Designing a minibinder against Lentibacillus shikimate kinase

Our target is shikimate kinase from Lentibacillus, an enzyme that phosphorylates shikimate on the route to aromatic amino acids. The site is a short beta strand and the helices and loops around it.

The target sequence: MRCIYLIGFMGSGKTTVAKETGQLLGWRVIDLDQEIEERFGRISDIFKRKGEHAFRCFESEVLEAVRGDDIIVSTGGGIVENKKNVDYMNYNGYVIHLQASFKEISKRLKNDTDRPLWNNGQKKQRELYTKRLSLYHQAAHFNLSTDCQTPEEIACQIAKLSKSFE

The starting binder, 83 residues long: EEEEEEESSESDGERKELRKAIKRLVKKLMMEKLDNPNIEINVYNKTAVKKLKKMLKRHKDGKKYESLVKELIALLKEYLKSQ

The binder lays a strand alongside target residues F142 to S145, with a loop at either end, and rests its second helix against target Y94, H141 and F165. All structures here are computed models, and the outcomes are predictions drawn from them rather than measurements. Each variant is made from, and compared with, the best binder so far, which we call the parent.

1. We begin with E40L and M55T. Binder E40 pairs its backbone with target N143, while M55 rests against target F142, S164 and F165. The pair is predicted to diminish binding greatly, and no reliable complex emerges. Short, polar threonine may leave the phenylalanines uncovered, though we cannot separate the two mutations.

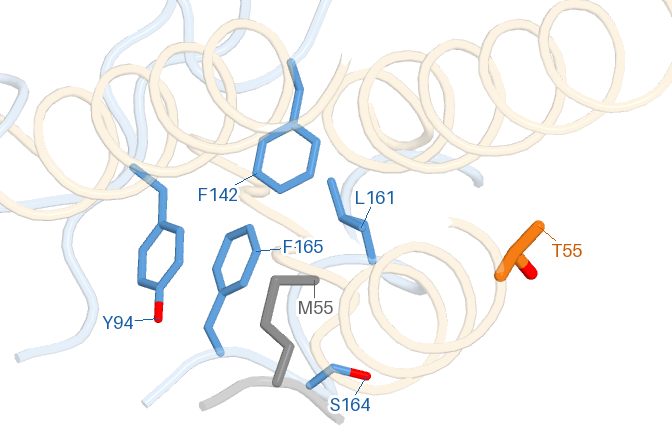
M55T overlaid on the parent's pose near target F142, S164 and F165, with the old side chain gray, the new one orange and target residues blue. Only one of the repeated predictions is pictured each time, with dashes for its possible hydrogen bonds; some don't hold up in repeat predictions, and the text doesn't count them.

2. Next come I39N and N45T. On the binder's strand, I39 nestles among target F142, L144, Q157 and L161. Loop residue N45 hydrogen-bonds to target N90 and the backbone of Q138, A139 and A140. This is expected to be a far weaker binder. Its placement is uncertain, but it plausibly puts a polar amide in a greasy patch while shortening a hydrogen-bonding side chain.

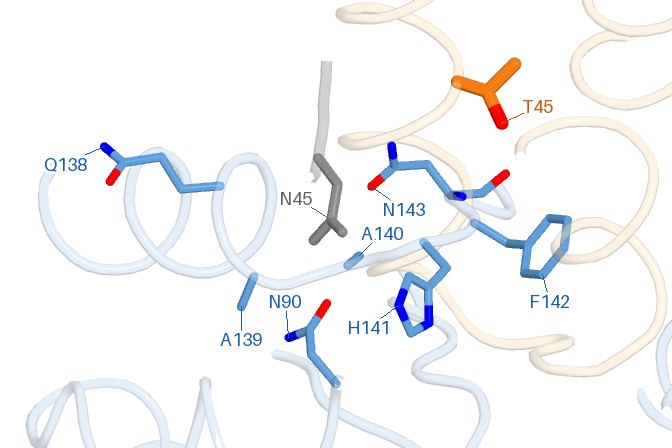
N45T on the parent's pose, beside target N90 and Q138 to N143.

3. Now take N36Y with I39R. Binder loop residue N36 only grazes target Q157 and L161, whereas I39 sits against both. The predicted effect is strongly negative, with no dependable binding mode. Burying arginine's charge in a largely hydrophobic patch is a likely cost, and tyrosine's bulk may add to it.

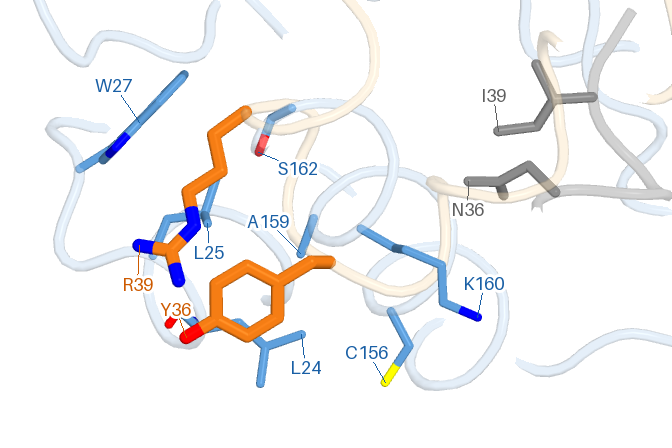
I39R and N36Y on the parent's pose, with target W27, C156 and K160.

4. E40L and I41M both alter the binder's strand, where E40 pairs with target N143 and I41 touches target F142. Together they are expected to reduce affinity sharply, and the binder finds no clear position. Beta-branched isoleucine favors strands, so flexible methionine might loosen this segment, although the leucine could also be responsible.

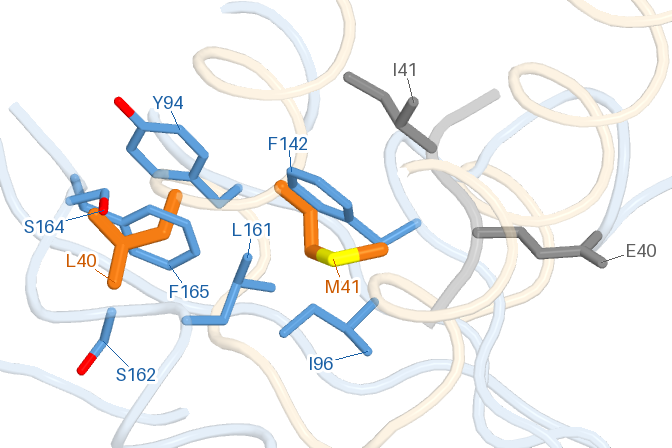
E40L and I41M on the parent's pose, with target Y94, F142 and L161.

5. E40H accompanies N45T, changing the binder's backbone partner for target N143 and the amide that reaches target N90 and Q138 to A140. This is predicted to be very damaging. There is no trustworthy complex to inspect, but threonine probably cannot span asparagine's hydrogen bonds. Histidine's share is unknown.

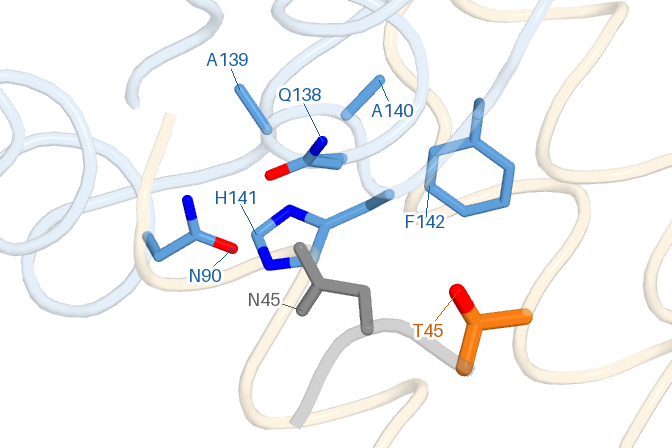
N45T overlaid on the parent's pose, near target N90, A139 and A140.

6. Consider N38D and I39E. Binder loop residue N38 hydrogen-bonds to target Q157, and I39 covers the neighboring hydrophobic patch. Predicted binding falls steeply, leaving no convincing arrangement. Adjacent carboxylates may repel each other, and glutamate would be costly to strip of water beside the target's leucines.

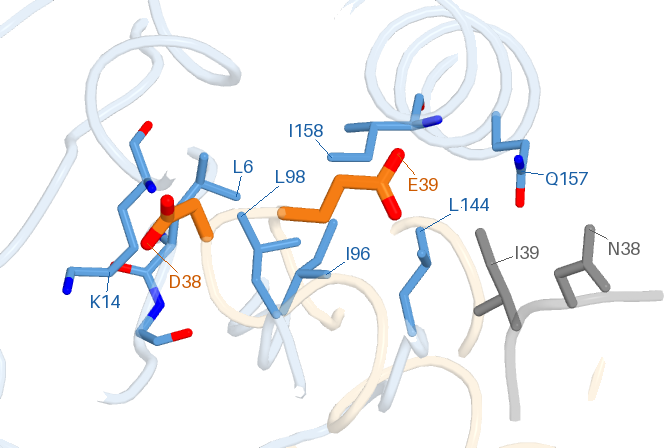
I39E and N38D on the parent's pose, with target L144, Q157 and I158.

7. N38L and N45Q change the loops flanking the binder's strand, where N38 bonds to target Q157 and N45 to target N90 and nearby backbone. We expect a much weaker binder, and its contacts cannot be assigned. Leucine has no side-chain hydrogen bonds to offer, while glutamine keeps the amide but may carry it too far.

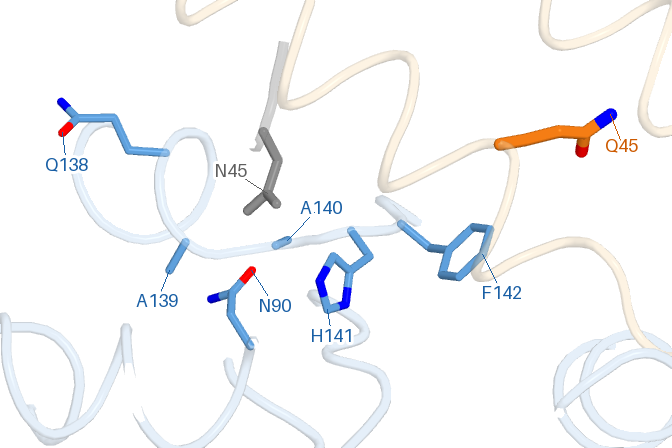
N45Q on the parent's pose, beside target N90 and Q138 to F142.

8. Here N45Y joins T47Q. Both original residues bond to target N90, and T47, in the binder's second helix, also bonds to target H141. The change is predicted to diminish binding severely, with no settled complex. Two larger side chains may overcrowd a compact polar network.

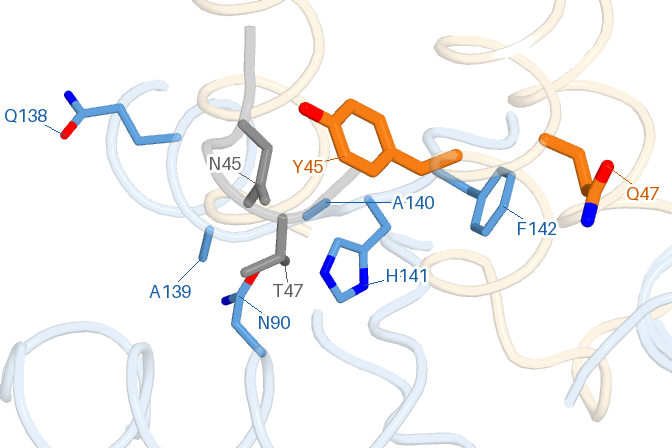
N45Y and T47Q on the parent's pose, near target N90, A140 and H141.

9. We turn to N36D and K51H. Binder N36 brushes target Q157 and L161. K51, in the second helix, lies along target Y94 and H141 and bonds to the backbone of N90 and G93. The predicted effect is heavily negative, and the docking is uncertain. Histidine probably lacks lysine's reach, though the new aspartate may matter too.

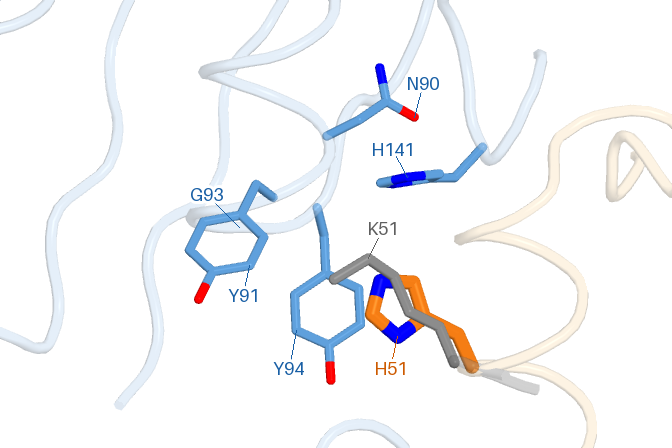
K51H with target N90, G93, Y94 and H141.

10. E40F comes with K46M. Binder E40 pairs with target N143, and K46, in the second helix, forms a salt bridge with target D87 while lying near target K83. Affinity is expected to drop greatly, and no reliable contacts can be read. Losing the salt bridge may outweigh relief from the neighboring positive charge, and both new hydrophobic groups might remain exposed.

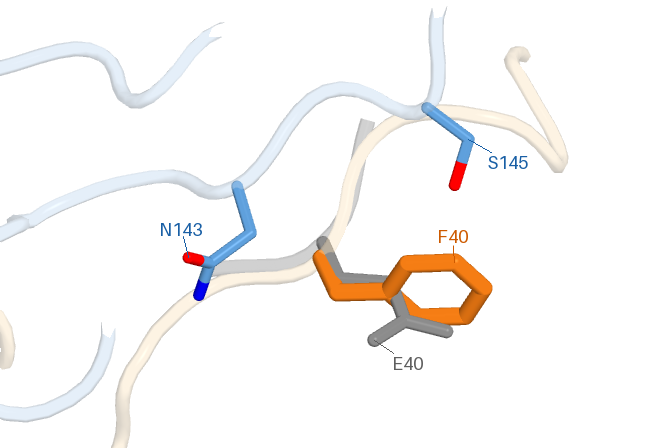
E40F with target N143 and S145.

11. This variant carries M30W and N45V. M30, in the binder's first helix, has no lasting target contact, while N45 bonds to target N90 and Q138 to A140. The pair is predicted to be highly damaging and yields no credible complex. Valine's side chain cannot hydrogen-bond, which offers one explanation, and tryptophan's size offers another.

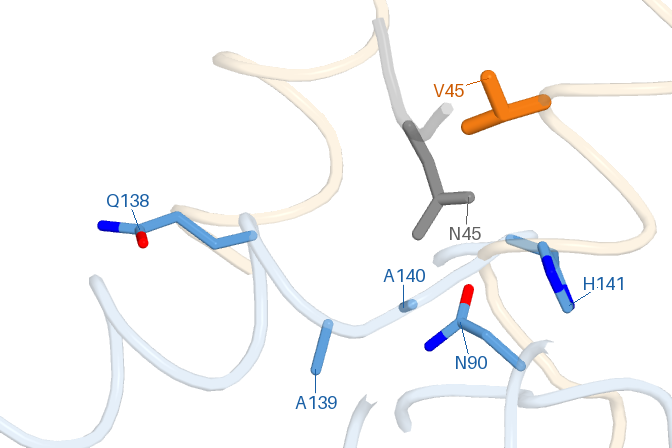
N45V on the parent's pose, near target N90 and Q138 to H141.

12. Next are L34F and H59Y. L34, in the binder's first helix, skims target K160, L161 and S164, and loop residue H59 makes no persistent contact. This variant is predicted to boost binding and becomes the parent. F34 now leans on target S164, while Y59 still has no steady partner. Elsewhere, binder N36 settles against target Q157 and K160, and binder A48 against target H141. Hydrogen bonds from N38 to target Q157 and from N45 to target Q138 disappear, as does K46's proximity to target K83. The aromatic ring at 34 may adjust how the binder sits, but neither mutation is tested alone.

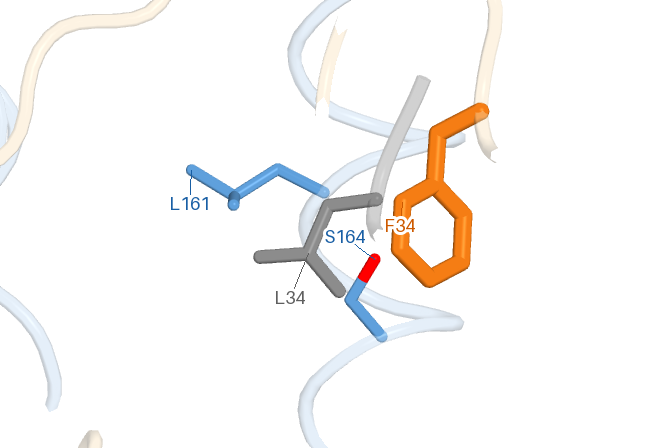
L34F with target L161 and S164.

13. I39V and E40Y alter the strand, where binder I39 contacts target F142, L144 and L161, and E40 pairs with target N143. They are expected to reduce affinity, so the parent stays. Valine keeps the same partners, and tyrosine preserves the backbone pairing while also resting on N143. The contacts do not explain the loss, though valine may fill the patch less fully.

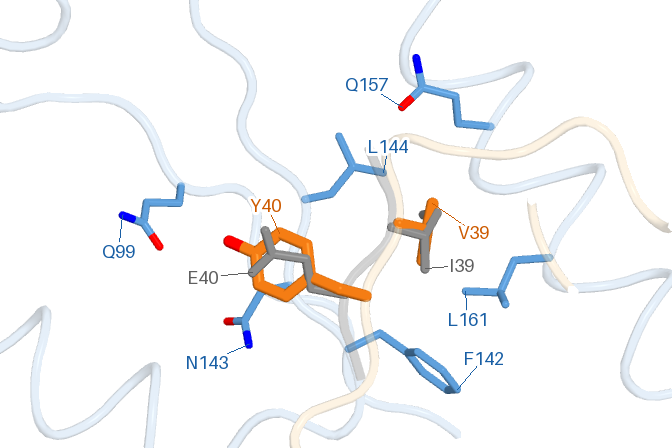
I39V and E40Y with target F142, N143, L144 and L161.

14. Now take N36A and R58K. In this parent, N36 touches target Q157 and K160 and bonds to the Q157 backbone, while R58, in the second helix, has no stable contact. The predicted effect is positive, and both mutations carry forward. A36 retains only the contact with target Q157, and K58 lies against target E166, forming a salt bridge. That charge pairing is a plausible source of the gain, although alanine may also help the loop settle.

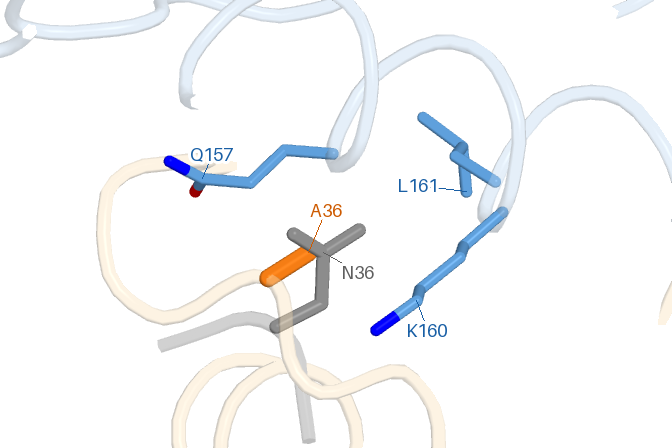
N36A with target Q157, K160 and L161.

15. N38G is paired with E40T. Binder N38 now bonds to target S145, Q149 and Q157, and E40 still pairs with target N143. The mutations are predicted to be tolerated, with binding essentially unchanged, and the parent is kept. Glycine retains just a backbone bond to target Q157, and threonine maintains the strand pairing. This suggests that neither original side chain is essential, though opposing effects could cancel.

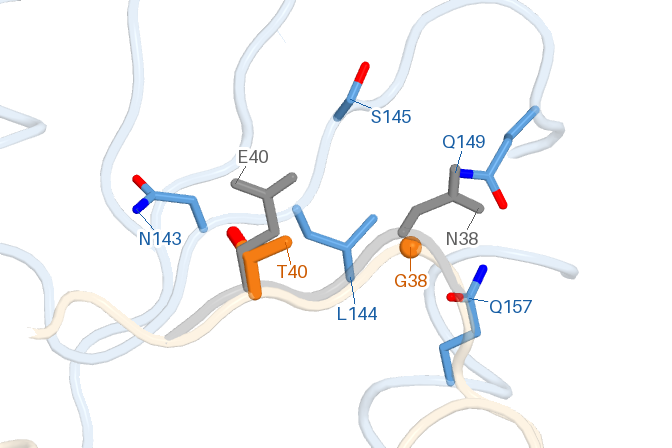
N38G and E40T with target N143, S145, Q149 and Q157.

16. Consider M30W with A48E. In this parent, M30 contacts target F142 and L161, and A48, in the second helix, sits against target H141. The variant is expected to be a far weaker binder and has no dependable placement. Either larger side chain could crowd the interface, and glutamate may also bury a charge.

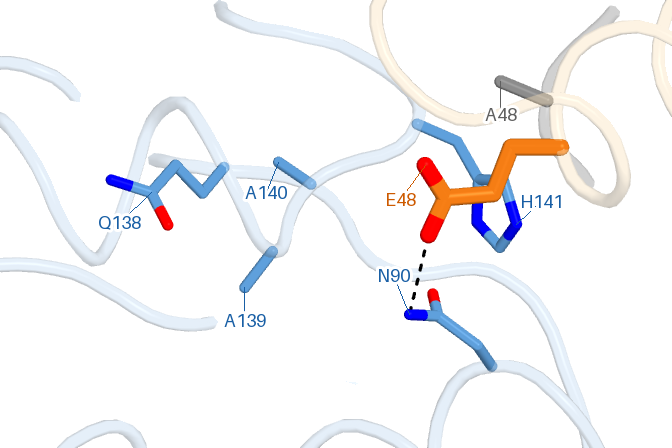
A48E with target N90, A140 and H141.

The best design overall is variant 14, which carries L34F, N36A, R58K and H59Y. Its interface is modeled with confidence, and it is predicted to bind far better than the starting design.

Its sequence: EEEEEEESSESDGERKELRKAIKRLVKKLMMEKFDAPNIEINVYNKTAVKKLKKMLKKYKDGKKYESLVKELIALLKEYLKSQ

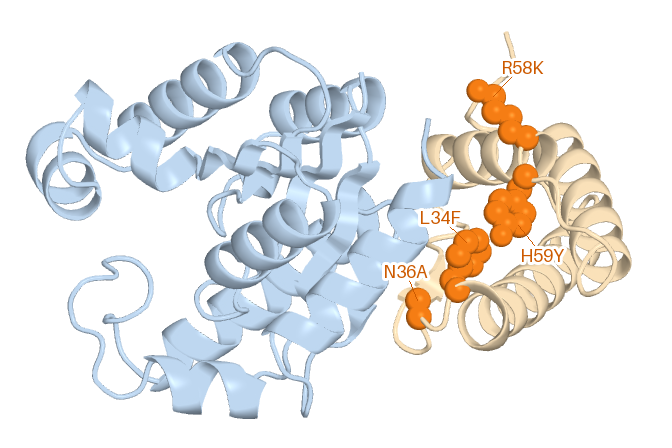
The final complex, with the target pale blue, the binder pale orange and side chains that differ from the start as orange spheres.

So what does this target want? Mutations come in pairs here, so lessons about single positions are inferences. The predictions favor a binder strand that pairs with target H141 and N143 through the backbone of N42 and E40. Binder I39, I41 and M30 supply hydrophobic cover for the patch formed by target F142, L144 and L161. Position 40 works mainly through its backbone and accepts threonine, at least alongside glycine at 38, whereas every variant with leucine or an aromatic ring there fares worse.

At one end of the strand, the models favor precisely sized polar groups, with binder N42, N45, T47 and K51 bonding to target N90, H141 and nearby backbone, and a small residue at 48. At the other, they favor the combination that includes aromatic F34 and flexible, nonpolar M55 near target S164, a small A36, and salt bridges from binder D35 to target K160 and from binder K58 to target E166. They argue against polar or charged residues at binder position 39, against replacing N45, and against added bulk at 30 or 48.